# Reviewing a nanobody against a Bradyrhizobium heme-binding protein

The target was a heme-binding protein from an unclassified Bradyrhizobium, and the sequence used may represent just one domain of it.

Target sequence: MSEQTRPLAYGVPITLSRAKELAGTAVNEATRRGWTFSIAITDPNGDLVYLERMDDTHLASWMIAIEKARTAARFRRPTKAFFDLVEAGRVYITTLTPGLVAVPGGVPIVEDGKIIGAIGTSGGTGEQDEIVALSAVASLT

Starting nanobody (VHH), numbered sequentially along the chain rather than by an antibody scheme: QVQLVESGGGLVQPGRSLRLSCAASGYNLLFLELAWYRQAPGKQRELVASINDQGITKYADSVKGRFTISRDNGKNTVYLQMNSLKPEDTAVYYCNVRLLDYWGQGTQVTVSS

A model of the two together, with the target as the first chain:
Amino acid sequence: MSEQTRPLAYGVPITLSRAKELAGTAVNEATRRGWTFSIAITDPNGDLVYLERMDDTHLASWMIAIEKARTAARFRRPTKAFFDLVEAGRVYITTLTPGLVAVPGGVPIVEDGKIIGAIGTSGGTGEQDEIVALSAVASLT
Amino acid sequence: QVQLVESGGGLVQPGRSLRLSCAASGYNLLFLELAWYRQAPGKQRELVASINDQGITKYADSVKGRFTISRDNGKNTVYLQMNSLKPEDTAVYYCNVRLLDYWGQGTQVTVSS
């Protein structure tokens, strides 16, 4: 790639209070749509800060949500970016790190132009997961 | 509350240019895929151009080579540069956040002599 947008710098890690608030926004969006998810919030290193598992979501969802958030935090981009590369035939991209998740639903959390953590959502289709994650993150400016 | 506000529409002669802007308030466009749609009277709304969060663009065949979509994440704004305008480009143009289905109110573009 001859030209590339620079990824955002990491900032001060998200607080538990802000993580709960963001997760609440995600839960409200999921509830409005009739969906159930696990929602994970991590710090910039991808370490778990807060996890919420809605009733009736499938039992694998919490682990997947955590790994989506970790991927988004460490690579400073939505997991959708890896999904798009795999769909374009670049399947080897999944071998970059153990636990890399190349499915939509992981999104960095940005405050004041810096990445303070990431959100991960799992429980529906990749698109549904991403709608909820993006809706929550977009509410922060 | 989230708002998308389009601007830059108007009446122009064929062959001229216009630049549309769409500014968001109440939330951040940073990781979102953005699009311009248009709807002419009596026709269905159609995709004109889209730009994802990585800057990758797609265009309808009817505007390819004449229109350019761009984004300025620092200004939380998406643009549509429309060159070599034709009467068939006459429509209401809408800004859209594709996956979240957020829409602006639209701006009228009229191309006539």

The site on the target included a helical stretch from Glu127 to Ser139, the strand residues Val107, Pro108 and Val110, and a loop carrying Arg76, Arg77 and Pro78. At the start, the binder's CDR1 reached across all of these elements, while Leu99 and Leu100 of its CDR3 lay along the helix.

The structures and outcomes described here came from a computational model, so they are plausible predictions that no measurement has confirmed. Each variant made one swap in the running best and was compared with it.

## F31W

F31W, in CDR1, gave a predicted gain and became the running best. The binder's Phe31 had rested against the target's Pro78, Val107, Pro108 and Val110. Tryptophan kept those contacts, reached Arg77 and formed a hydrogen bond to the backbone of Pro108. Its larger ring system carries an NH donor that phenylalanine lacks, so both added surface and polar bonding probably helped.

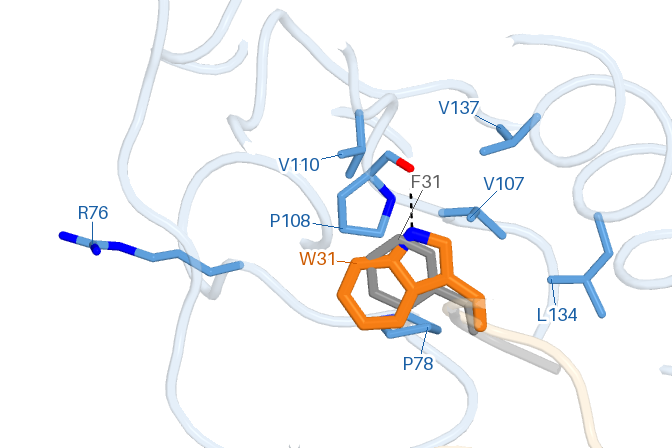
F31W is shown with the old side chain in gray, the new one in orange and target residues, including Pro78, Val107, Pro108 and Val110, in blue. In every panel, a dashed line is a polar contact in that particular model; only those that persist from model to model count as bonds in the text.

## L32Q

With L32Q, predicted binding was reduced, and leucine stayed. Both side chains at this CDR1 position lay against the target's Leu134, so the partner had not changed. The likely cost was chemical: a polar amide gives up favorable interactions with water when it sits against a leucine, which offers no side-chain hydrogen bond in return.

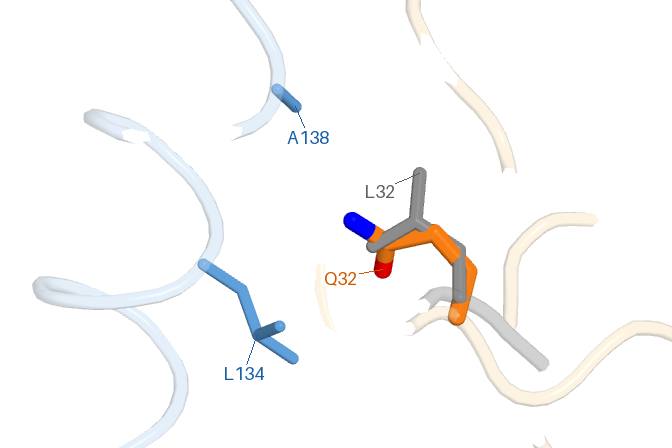
Binder swap L32Q is shown beside the target's Leu134 and Ala138.

## D53W

D53W, in CDR2, improved predicted binding and joined Trp31 in the running best. Aspartate had only grazed the target's Pro78, whereas tryptophan packed against both Pro78 and Arg77. An aromatic face suits a proline ring and the long side chain of arginine, which plausibly turned a marginal contact into a useful one.

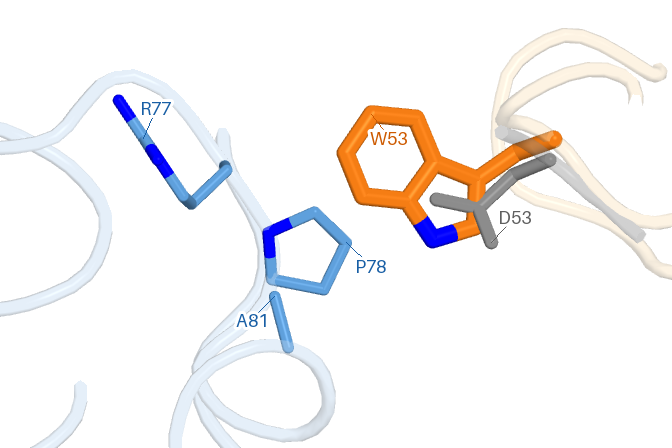
Binder swap D53W is shown with the target's Arg77, Pro78 and Ala81.

## L32Q alongside Trp53

Repeated with Trp53 present, L32Q again produced a predicted loss and was dropped. This time glutamine merely brushed the target's Leu134 and Ala138, in place of leucine's packing on Leu134. The same result in both backgrounds suggested a preference for a nonpolar side chain here.

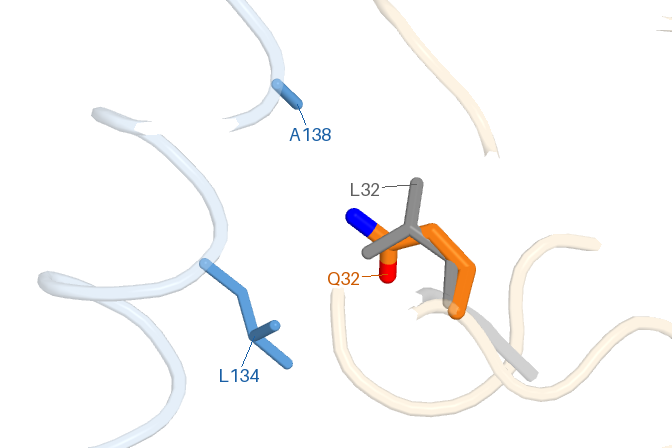
The L32Q swap is drawn next to target residues Leu134 and Ala138.

## Y27E

Predicted binding fell with Y27E, in CDR1, so tyrosine was retained. The binder's Tyr27 had lain against the target's Ala138 and Ser139, and glutamate kept only the Ala138 contact. Placing a charge near this uncharged end of the helix, with no salt bridge to compensate, may have been unfavorable.

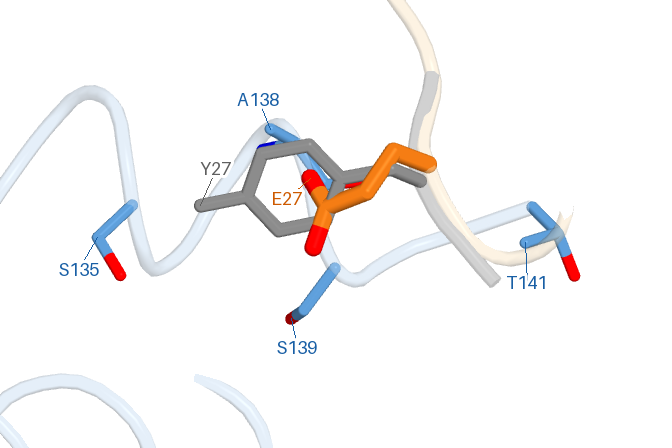
Y27E is shown near the target's Ser135, Ala138, Ser139 and Thr141.

## W31Y

W31Y brought a predicted loss, leaving Trp31 in place. Tyrosine still covered the target's Pro78, Val107, Pro108 and Val110, but lost the Arg77 contact and the hydrogen bond to the Pro108 backbone. Its hydroxyl can donate a hydrogen bond, yet apparently was not positioned to stand in for tryptophan's ring NH.

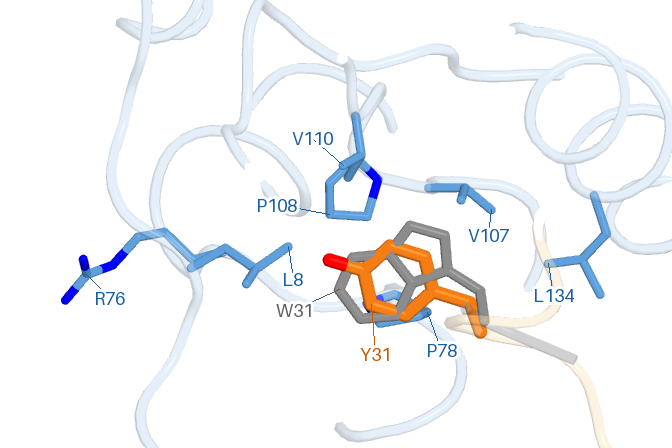
W31Y is shown among target residues including Pro78, Val107, Pro108 and Val110.

## G26F

G26F left predicted binding essentially unchanged and was not adopted. Like glycine, phenylalanine at this CDR1 position only skimmed the target's Ala138, Ser139 and Thr141. Elsewhere, the binder's Tyr27 gained a hydrogen bond to Ser135, while its Leu100 lost contact with Leu134. The new ring seemed to find little surface to cover.

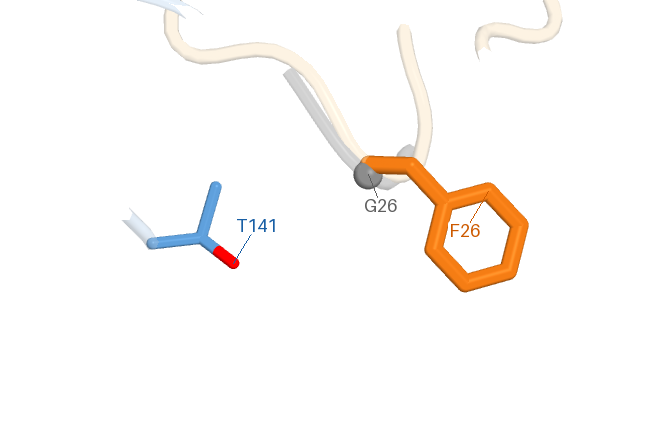
Binder swap G26F is shown with the target's Thr141.

## N28L

N28L, also in CDR1, made no clear difference to predicted binding, and asparagine stayed. Leucine preserved both the packing on the target's Ala138 and the main-chain hydrogen bond to it, and added contact with Val110. That extra nonpolar contact brought no evident benefit, a reminder that touching more of the target need not improve a design.

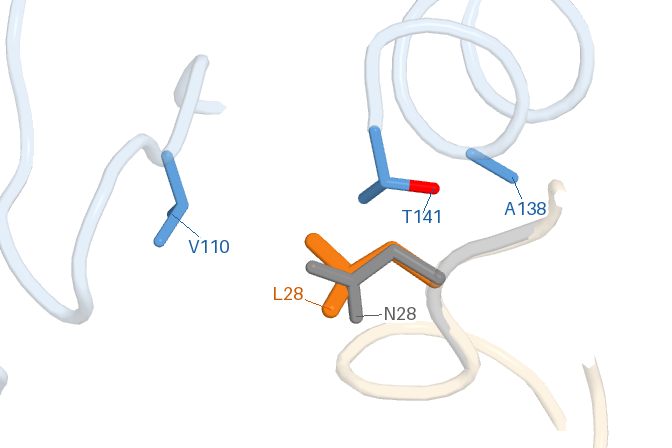
N28L is shown beside the target's Val110, Ala138 and Thr141.

## L99K

Predicted binding was about the same after L99K, in CDR3, so the running best kept leucine. The binder's Leu99 had packed against the target's Glu127, Glu130 and Ile131. Lysine exchanged that packing for a salt bridge with Glu130, but also came close to the target's positively charged Lys80. The attraction may have been offset by repulsion and lost packing.

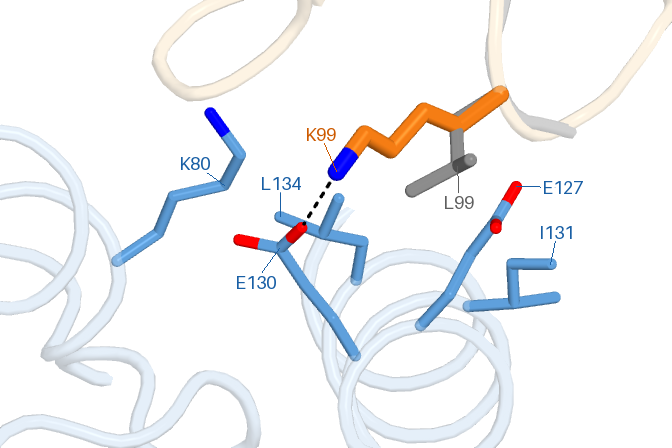
L99K is shown with the target's Lys80, Glu127, Glu130, Ile131 and Leu134.

## L100K

At the neighboring position, L100K reduced predicted binding and was set aside. The binder's Leu100 had covered the target's Ile131, Leu134 and Ser135. Lysine left that patch for a salt bridge with the target's Glu29, close to the like charge of Arg32. The binder's Leu99 also shifted, trading Glu127 and Glu130 for Leu134 and Ser135. The charge pair probably could not repay the disrupted packing along the helix.

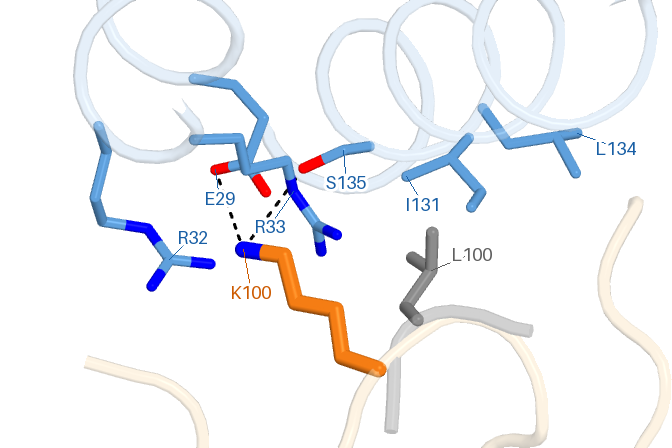
L100K is shown with target residues including Glu29, Arg32, Ile131, Leu134 and Ser135.

## L30H

L30H, in CDR1, was neutral for predicted binding and was not carried forward. Leucine had packed on the target's Val110, whereas histidine lay against Leu8. One contact apparently substituted for the other, suggesting some freedom in what occupied this position.

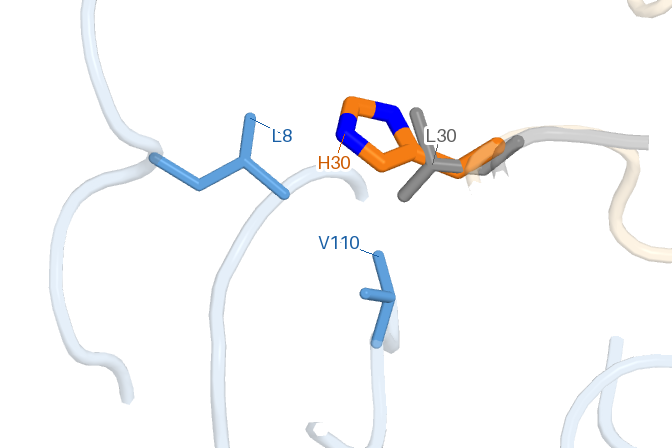
Binder swap L30H is shown with the target's Leu8 and Val110.

## G26M

With G26M, predicted binding was effectively unchanged, and glycine remained. Methionine made the same glancing contacts with the target's Ala138, Ser139 and Thr141. A flexible nonpolar chain thus seemed no more able than phenylalanine's ring to engage this edge of the site.

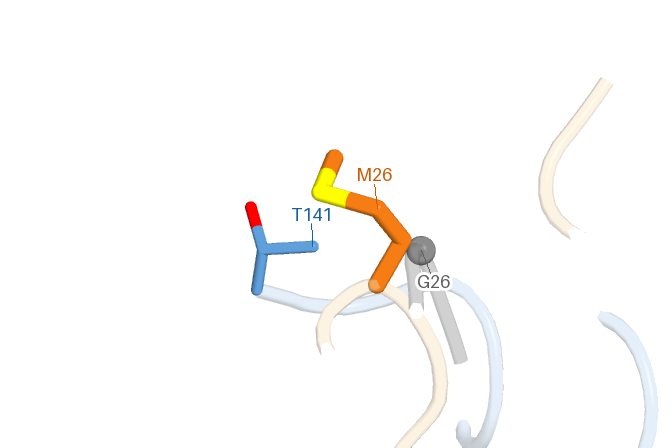
The G26M swap is drawn with target residue Thr141.

## W31F

The reversion W31F caused a predicted loss, so Trp31 was kept. Phenylalanine held on to the target's Pro78, Val107, Pro108 and Val110, but gave up Arg77 and the hydrogen bond to the Pro108 backbone. Tryptophan's advantage therefore persisted with Trp53 present, although its size and its hydrogen bond could not be credited separately.

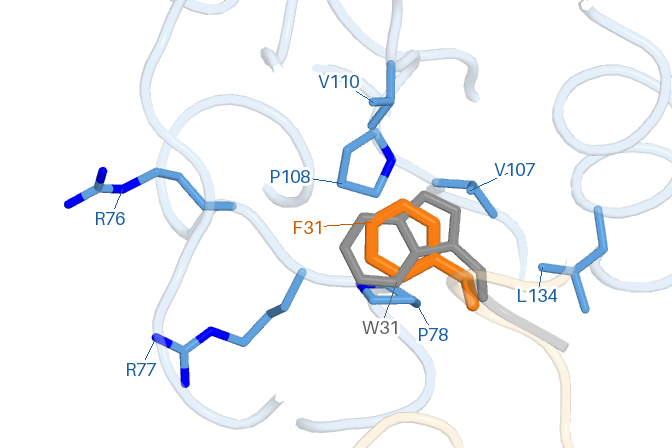
W31F is shown among target residues including Arg77, Pro78, Val107, Pro108 and Val110.

## N28A

N28A had no appreciable effect on predicted binding and was not retained. Alanine lost the packing on the target's Ala138, and the binder's Leu100 lost its contact with Ser135, but the main-chain hydrogen bond to Ala138 survived. Since asparagine, leucine and alanine all made that bond and fared alike, the backbone probably mattered more here than the side chain.

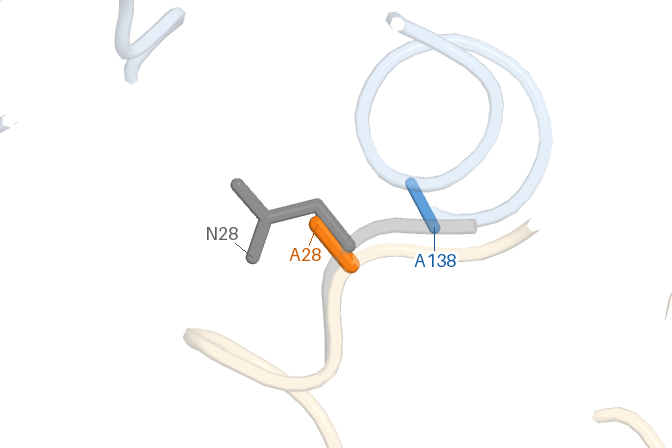
Binder swap N28A is shown beside the target's Ala138.

## Y27T

Y27T yielded a predicted gain and entered the running best, alongside Trp31 and Trp53. Tyrosine had packed against the target's Ala138 and Ser139, while threonine only lightly touched Ala138 and Thr141, so the contacts did not explain the improvement. A small, uncharged residue may have let CDR1 settle more comfortably. The result also suggested that glutamate's earlier loss owed more to its chemistry than to removal of the tyrosine ring.

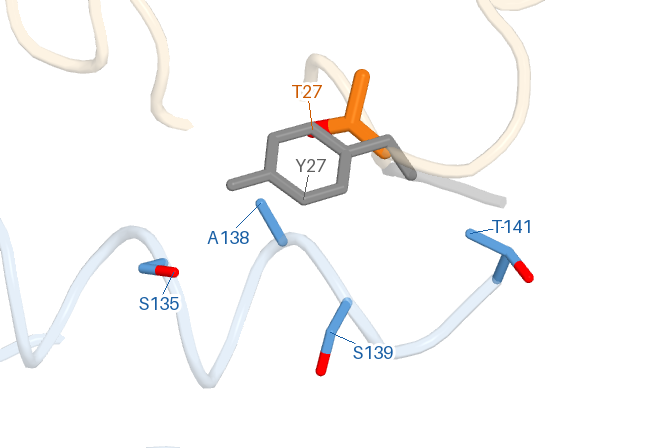
Y27T is shown near the target's Ser135, Ala138, Ser139 and Thr141.

## W31F alongside Thr27

In the Thr27 background, W31F once more reduced predicted binding and was discarded. As before, phenylalanine kept the contacts with the target's Pro78, Val107, Pro108 and Val110 while losing Arg77 and the Pro108 backbone hydrogen bond. Changing the nearby residue had not removed the preference for tryptophan.

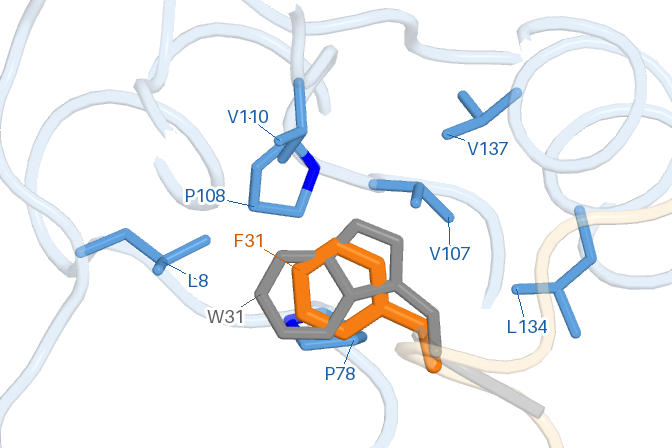
The W31F swap is drawn with target residues including Pro78, Val107, Pro108 and Val110.

## G26V

G26V resulted in a predicted loss, and Gly26 stayed. Valine packed on the target's Ala138, which glycine had only brushed, and the binder's Thr27 gained a hydrogen bond to the backbone of Leu140. However, the binder's Asn28 lost both its packing and its main-chain hydrogen bond with Ala138.

Valine branches close to the backbone and may have distorted the loop in a way that phenylalanine and methionine did not. Those swaps were made beside Tyr27, though, so the different neighbor could also have mattered.

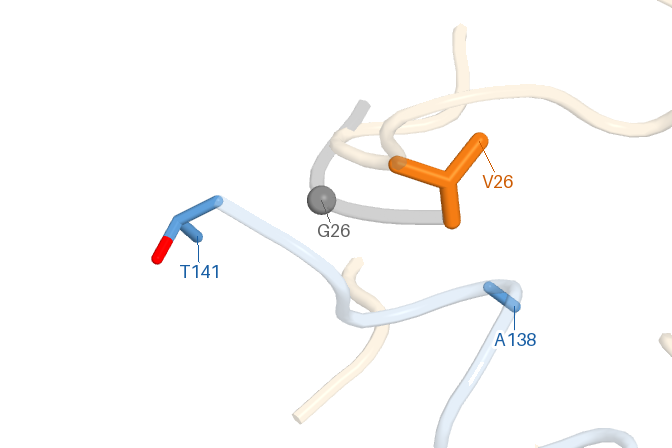
G26V is shown beside the target's Ala138 and Thr141.

## L30F

L30F left predicted binding about where it was, and leucine was kept. Like histidine, phenylalanine exchanged contact with the target's Val110 for contact with Leu8. Polar and nonpolar rings thus behaved alike, consistent with a permissive position.

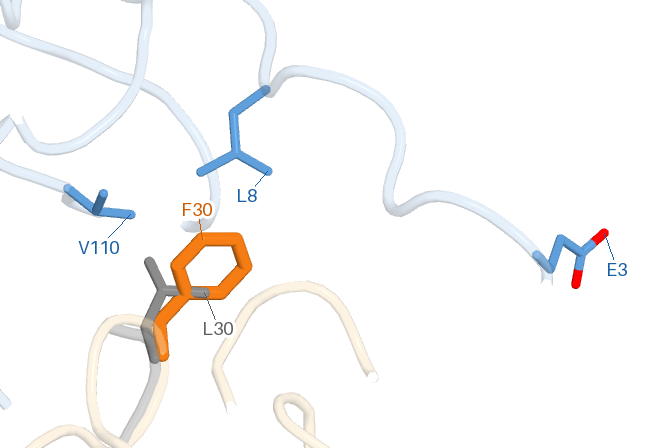
L30F is shown with the target's Glu3, Leu8 and Val110.

## The resulting design

The best design overall carried Y27T, F31W and D53W. Its predicted binding was greatly improved over the starting nanobody, and its interface was modelled with confidence.

Final sequence: QVQLVESGGGLVQPGRSLRLSCAASGTNLLWLELAWYRQAPGKQRELVASINWQGITKYADSVKGRFTISRDNGKNTVYLQMNSLKPEDTAVYYCNVRLLDYWGQGTQVTVSS

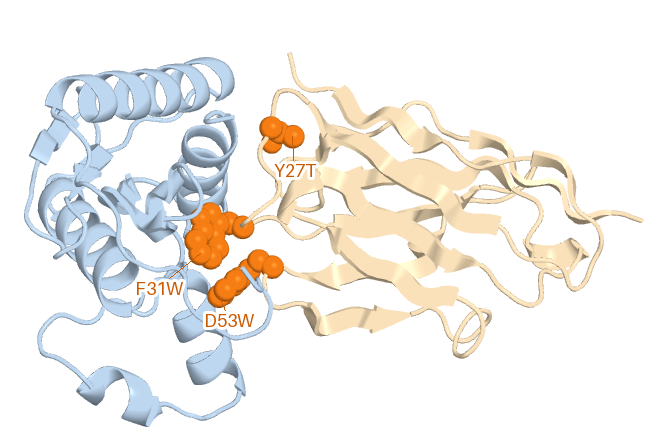
The whole final complex is shown with the target in pale blue, the binder in pale orange and the side chains that differ from the start as orange spheres.

## What this target wants from a binder

The predictions favored large aromatic side chains around the target's Arg77 and Pro78. Tryptophan at binder position 31 spanned that loop and the strand residues Val107, Pro108 and Val110, with a hydrogen bond to the Pro108 backbone that neither phenylalanine nor tyrosine made. Tryptophan at position 53 added packing on the same loop.

Along the target's helix, the model favored leucine at binder position 32, against Leu134, and at position 100, against Ile131, Leu134 and Ser135. Position 28 accepted varied side chains, while its main-chain hydrogen bond to Ala138 appeared worth preserving. Position 27 did best with small, uncharged threonine. Positions 30 and 99 contacted the target but tolerated the alternatives tried, and nothing tried at position 26 bettered glycine.

The predictions argued against smaller rings at binder position 31, glutamine at 32, glutamate at 27, lysine at 100 and, at least beside Thr27, valine at 26. They also gave no reason to trade helix packing for a salt bridge with a like charge nearby, since neither lysine swap improved predicted binding.